Substitutions in a minibinder designed against RsbW

The target was the serine-protein kinase RsbW from Listeria monocytogenes serotype 4b.

Target sequence: MATMHDKITLQLPAKPEYVSLGRLSLSGIASRAGFSYEAIEDLKIAVSEAITNSVKHAFKGEDDGEITVEYLIYEDKLEVRVSDNGTSFDLETRKQEIGPYEVGEDAEMMRIGGLGLFLIETLMDDVKLYYDEGVSVVMTKYINEKQVEENAKSIST

Starting binder sequence: MTYMEKFIEAEGLSKLEQKLLKDLVLLAILMLRHDVLEDPKEKAKLKAKIRKEFKKYKKALDEGDVSPKFYKFIMDLFEEYLAAVEAQ

Modelled complex:
């Protein structure tokens, strides 16, 4: 399976005017990783929406918080993590918290947050939400050539 | 399960309501693409497409047999989008 090659991290003020920096950085990163133009457009929209949602969440607390955007570059995929508590995603801390955010248990939160999560799910190959001291959105998009090769190997065995 | 599938199950959406939700997501994606476009000709073309798709969507929603709760949910989202369009 793929091994992570590089990790790029941005820390942004939780303000709408900085969403474009996350999107611009994504364009360059995804282009270098070998994504098609169409895939890059989907990535730009999904990441912009995730960052925008984090800004809205920070405004509920009326906090001057930070948003952390992490781009994890693998041979066969790009993973993007957006966290609204200004820190990197931390699985170890998560064990001490109540489990992952459950959409089915709180459908009203989906109504308040609008369509953002559904948009991201439509554009990306995978999306997961995690609670820590804030909310983290983890999005994944595969590079098609590698996915086709992996599927062929699975079939042959 | 996707988050959309969990929402559909939790709310007990009909097949028509599921289609209307998915179509709204696609319409919202078009609006976001319009927001990030910089070429005035491409923005104008996309805006025209958005207006056409919005009109079709509103007709399907109004004529469809959907629950009052679902209708209000969609209309609350439309109110937000309509304000953004009129602020041009």
């Amino acid at each position: 399976m793929a091994t992570m090659h590089d990790k790029i991290t941005l820390q942004l003020p939780a303000k709408p005017e900085y969403v474009s920096l996350g999107r611009l950085s994504l364009s360059g990163i995804a282009s270098r990783a070998g994504f098609s133009y169409e895939a890059i457009e989907d990535l730009k929209i999904a990441v912009s929406e995730a960052i925008t949602n984090s800004v809205k969440h920070a405004f509920k607390g009326e906090d001057d918080g930070e948003i952390t955007v992490e781009y994890l570059i693998y041979e066969d995929k790009l993973e993007v993590r957006v966290s609204d508590n200004g820190t990197s995603f931390d699985l170890e801390t998560r064990k001490q918290e109540i489990g992952p955010y459950e959409v089915g248990e709180d459908a009203e939160m989906m109504r308040i947050g609008g369509l953002g999560l559904f948009l991201i799910e439509t554009l990306m190959d995978d999306v997961k939400l995690y609670y820590d001291e804030g909310v983290s959105v983890v999005m994944t998009k595969y590079i098609n050539e590698k996915q086709v090769e992996e599927n062929a190997k699975s079939i042959s065995t | 399960m996707t988050y959309m599938e969990k929402f559909i199950e939790a709310e007990g959406l009909s097949k028509l309501e599921q289609k209307l939700l998915k179509d709204l997501v696609l319409l919202a994606i078009l609006m976001l693409r319009h927001d990030v476009l910089e070429d005035p000709k491409e923005k104008a073309k996309l805006k025209a497409k958005i207006r056409k798709e919005f009109k079709k969507y509103k007709k399907a929603l109004d004529e469809g047999d959907v629950s009052p709760k679902f209708y209000k949910f969609i209309m609350d989202l439309f109110e937000e989008y309509l304000a953004a369009v009129e602020a041009q």

Every structure and binding outcome described here came from computation, not experimental measurement.

In round 1, the binder substitution Y3F left the modelled interaction essentially unchanged. Phenylalanine kept the packing against target L117, E121 and V127 and reached D106, but lost the hydrogen bond to the target L129 backbone. The hydroxyl therefore seemed dispensable, and the starting sequence remained the working design.

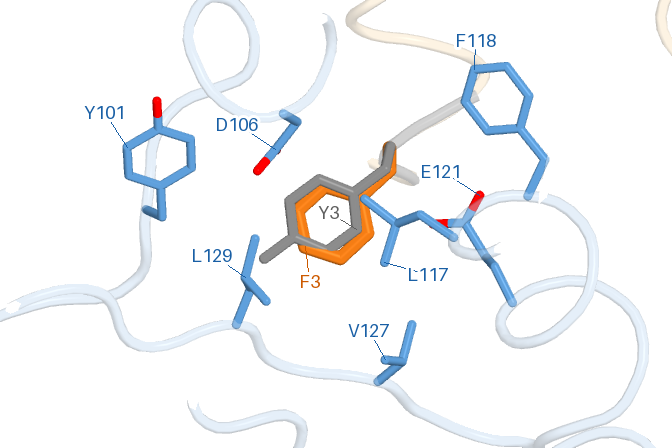
Y3F is shown with the old side chain gray, the new one orange, and target residues, including L117, E121 and L129, blue. These views use one predicted model apiece and draw its polar contacts as dashes; a bond that most other predictions lack is treated as absent in the text.

Round 2 tested L24A, which was computed to be favorable and entered the working design. Leucine had rested against target L115, whereas alanine only grazed it. The contacts alone did not explain the gain, although a smaller residue may have let the binder's second helix settle more comfortably.

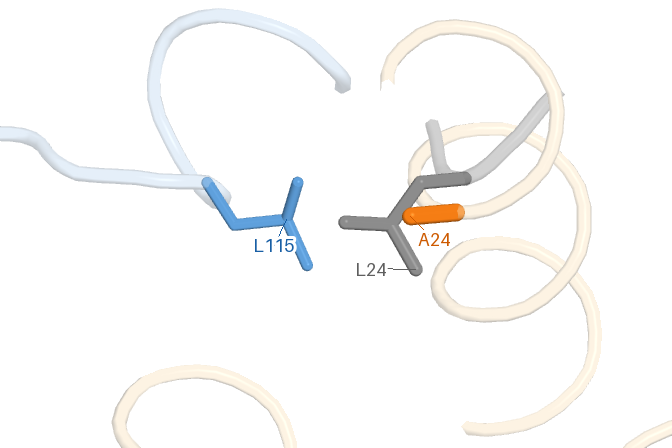
L24A is shown with target L115.

In round 3, L32V+R33K+F70N strengthened the modelled interaction and was carried forward. Valine retained target I45 and L119 while releasing E49, lysine lay against target I45 as arginine had, and asparagine brushed target R111. Binder F7 also gained packing on target R111, and binder E11 formed a salt bridge with it. No single substitution could be credited.

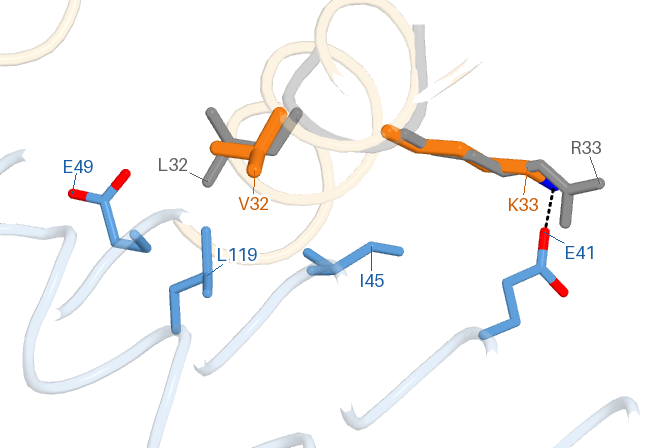
L32V+R33K is shown with target E41, I45, E49 and L119.

F73Y+Y81E, in round 4, made little difference to predicted binding and was not retained. Position 73 kept target R111 but lost G114. Position 81 exchanged hydrogen bonds to target E49 and the G116 backbone for a salt bridge with target K56, which perhaps offset both that loss and the like charge of E49 nearby.

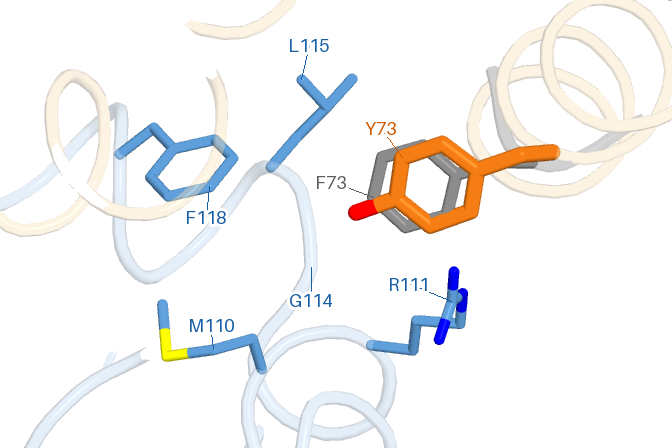
F73Y is shown with target R111, G114 and F118.

Round 5 introduced A24Y, which probably weakened the modelled interaction, so alanine stayed. Tyrosine still met target L115, but binder Y81 lost its hydrogen bond to the target G116 backbone. Together with the leucine result, this suggested limited room at position 24.

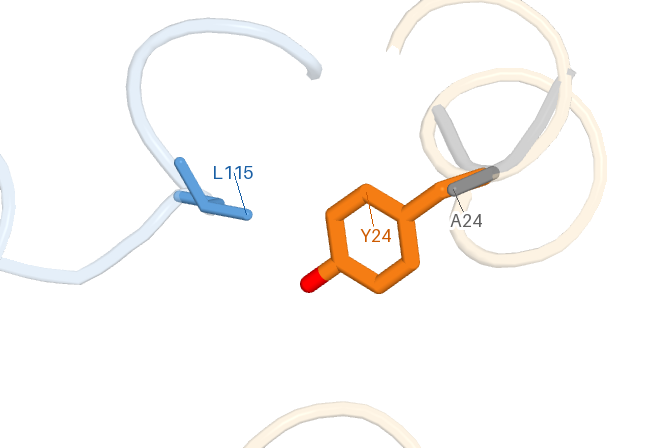
A24Y is shown with target L115.

In round 6, Y3I+F78S was computed to be roughly neutral and was set aside. Isoleucine gave up tyrosine's hydrogen bonds to the backbone of target Y101 and L129 but preserved much of the packing and the main-chain bond to target E121. Position 78 scarcely reached target L115 with either side chain.

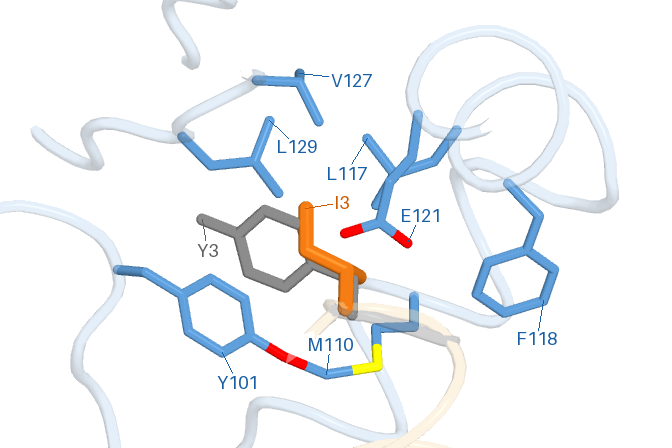
Y3I is shown with target Y101, M110, L117 and E121.

Round 7 combined M4E+Y81L, giving what was expected to be a far weaker binder, and the pair was dropped. Methionine had packed against target F118, and tyrosine had hydrogen-bonded to target E49 and G116. The variant could not be placed reliably, leaving its contacts unknown. A charge beside the aromatic ring, the loss of polar bonds, or both may have been responsible.

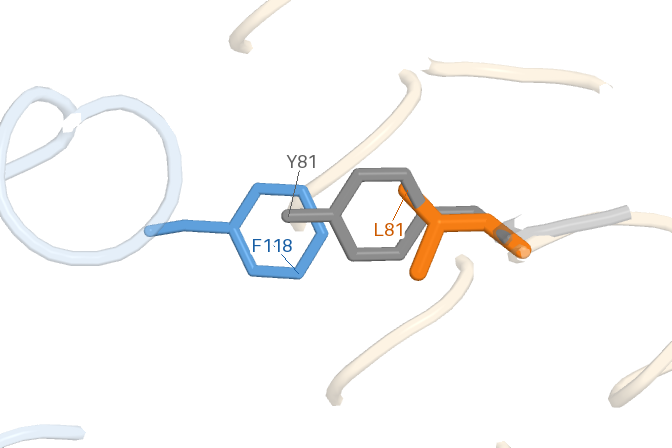
Y81L is shown with target F118, the previous binder being superimposed on the new pose.

With K33R+K41E+E80K in round 8, predicted binding held steady, and the working design was unchanged. Position 33 stayed on target I45, and binder position 41 had no consistent contact. Reversing the charge at position 80 replaced a salt bridge to target K56 with one to target E49 and a hydrogen bond to N53, possibly balancing repulsion from K56.

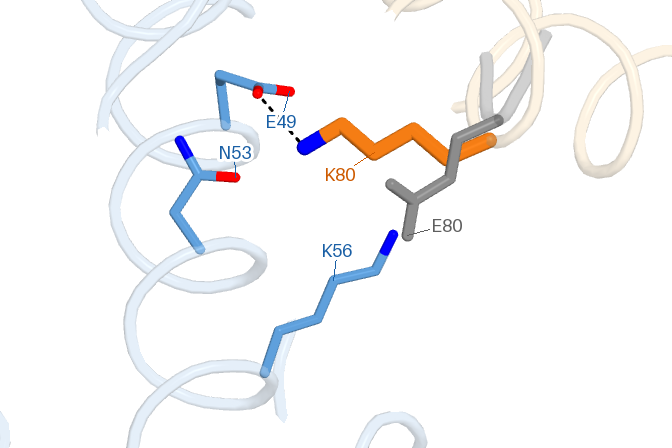
E80K is shown with target E49, N53 and K56.

Round 9 tested V25H+V36D, which was computed to be unfavorable and was discarded. Histidine kept valine's contacts with target F118 and L119 and bonded to the L119 backbone, but binder I29 lost target T122 and L123. Aspartate formed salt bridges with target R23 and K44 while approaching the like-charged E41. A polar ring on a hydrophobic patch, or charge repulsion, may have outweighed the new bonds.

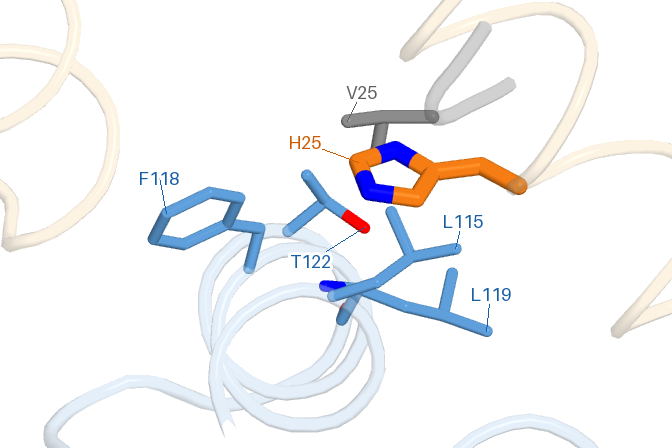
V25H is shown with target L115, F118, L119 and T122.

In round 10, F7Q probably made the modelled interaction weaker and was not adopted. Phenylalanine had touched target A107, M110, R111 and F118, of which glutamine kept only F118. A flexible amide seemed a poor replacement for the broad nonpolar ring.

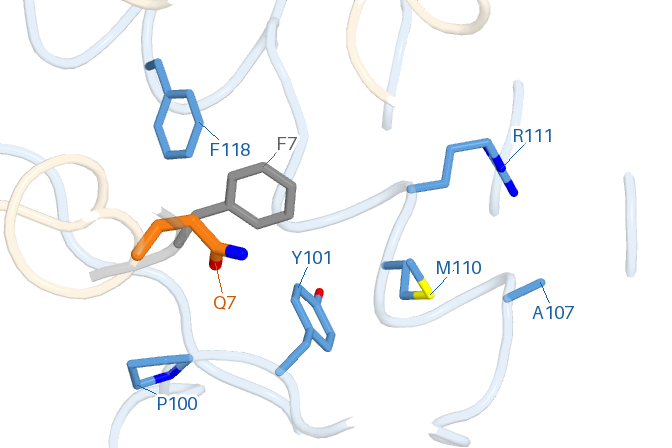
F7Q is shown with target A107, M110, R111 and F118.

K6Q+L77Q, in round 11, was expected to give a slightly stronger binder and joined the working design. Q6 kept target V103 and added M110. Q77 kept target G114 and added packing and a backbone hydrogen bond at target L115, an interaction well suited to an amide. Either substitution could have supplied the small gain.

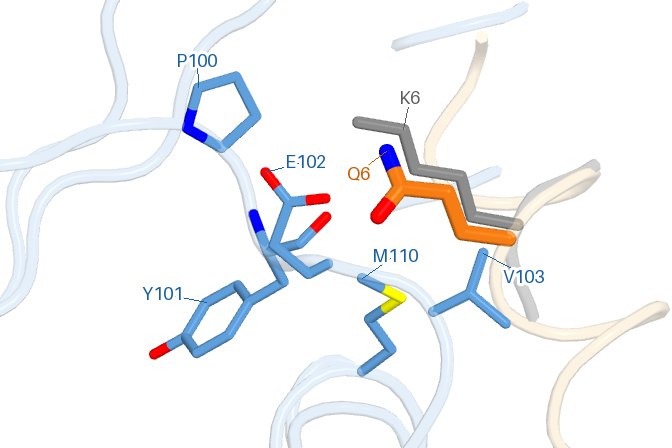
K6Q is shown with target Y101, V103 and M110.

Round 12 introduced M4W, which had no clear effect on predicted binding and was not kept. Like methionine, tryptophan lay against target F118 and preserved the main-chain bond to target E121, suggesting that the site accepted large hydrophobic residues of different shapes.

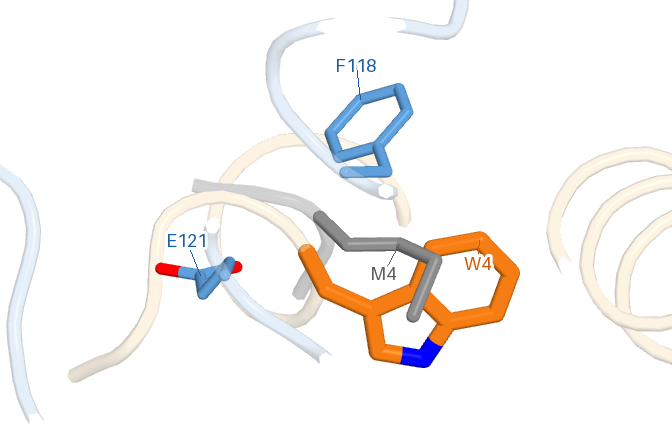
M4W is shown with target F118 and E121.

In round 13, A28M+V36Y left the modelled interaction about as strong as before and was passed over. Methionine made fuller contact with target L115, although binder A24 lost its own. Tyrosine extended from target R23 to K44 and I45 and hydrogen-bonded to target E41. The added contacts brought no evident benefit.

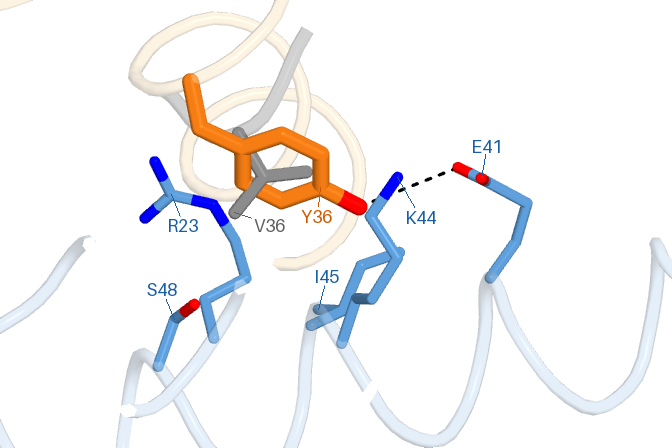
V36Y is shown with target R23, E41, K44 and I45.

Round 14 tested V32F, and the modelled interaction became weaker, so valine remained. Both residues contacted target I45, E49 and L119, but binder Y3, Q6 and A24 each lost a packing contact. The ring may have been too bulky, shifting the binder without reaching new partners itself.

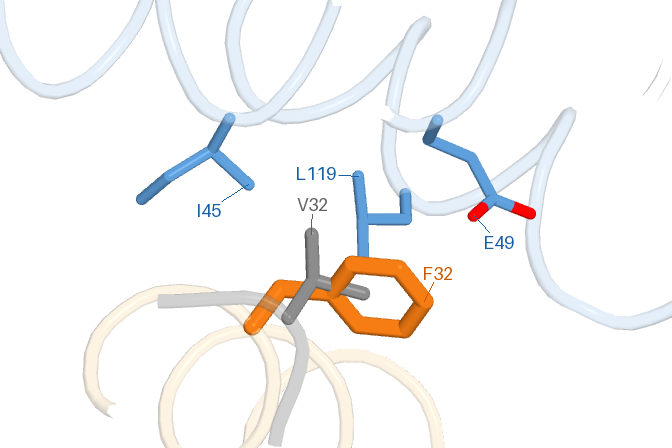
V32F is shown with target I45, E49 and L119.

Y3I+Q6S+F73S, in round 15, was computed to be about neutral and was not carried forward. Isoleucine lost the target V127–L129 strand but held E121, S6 made no lasting contact, and S73 only skimmed target R111. New packing of binder F7, A10 and E11 against target Y101 may have compensated.

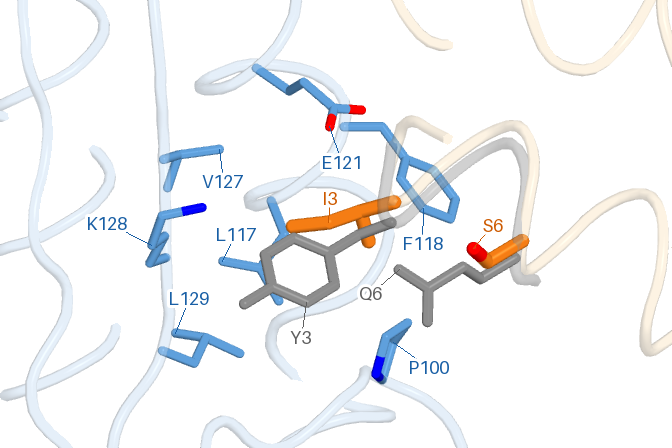
Y3I+Q6S is shown with target P100, F118, E121 and L129.

In round 16, F7E was computed to be strongly unfavorable and was rejected. Glutamate still touched target M110 and F118 and bonded to the G104 backbone, but lost target R111. As with glutamine, a polar group seemed ill suited to this nonpolar surface, and partly burying a charge plausibly raised the cost.

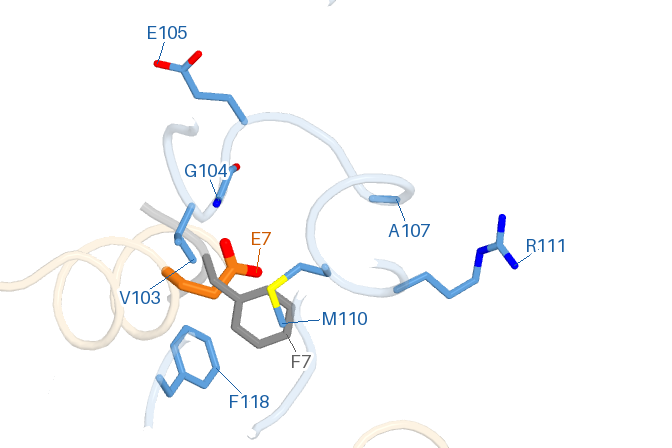
F7E is shown with target G104, M110, R111 and F118.

Round 17 combined Y3M+K33Y+Q77Y, which left predicted binding much the same and was not adopted. Methionine retained only target L117 and E121. Y33 replaced the salt bridge to target E41 with a hydrogen bond, and Y77 bonded to target E49 instead of the L115 backbone. These exchanges may have roughly cancelled.

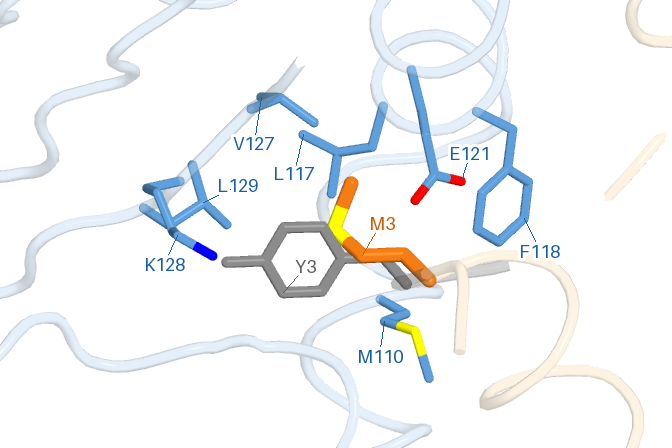
Y3M is shown with target L117, E121, V127 and L129.

The best design overall was the working design from round 11, which carried K6Q+L24A+L32V+R33K+F70N+L77Q and was expected to be a far stronger binder than the starting sequence.

Final binder sequence: MTYMEQFIEAEGLSKLEQKLLKDAVLLAILMVKHDVLEDPKEKAKLKAKIRKEFKKYKKALDEGDVSPKNYKFIMDQFEEYLAAVEAQ

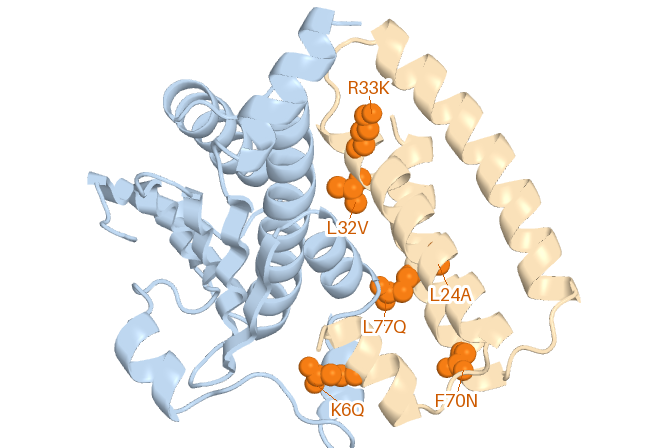
The final complex is shown with the target pale blue, the binder pale orange, and side chains that differ from the start as orange spheres.

The predictions favored a binder that covered target M110, L115, F118 and L119 with well-fitted nonpolar side chains. In the confidently modelled final interface, these came largely from binder M4, F7, L21, V25 and I29, with the clearest evidence for the ring at position 7. Compact residues were preferred along the second helix: alanine at 24, facing target L115, and valine rather than phenylalanine at 32, facing target I45. Around this core, binder E11, K33 and E80 paired with target R111, E41 and K56, respectively, while binder Q77 and Y81 bonded to the target backbone and the main chain at binder positions 3 and 4 held target E121.

Binder positions 3, 33, 73 and 80 tolerated varied side chains, and extra contacts alone did not ensure stronger predicted binding. The predictions argued against a polar or especially an acidic residue at 7, and against aromatic bulk at 32 and probably 24. They also disfavored M4E+Y81L and V25H+V36D, although those substitutions were assessed only as pairs.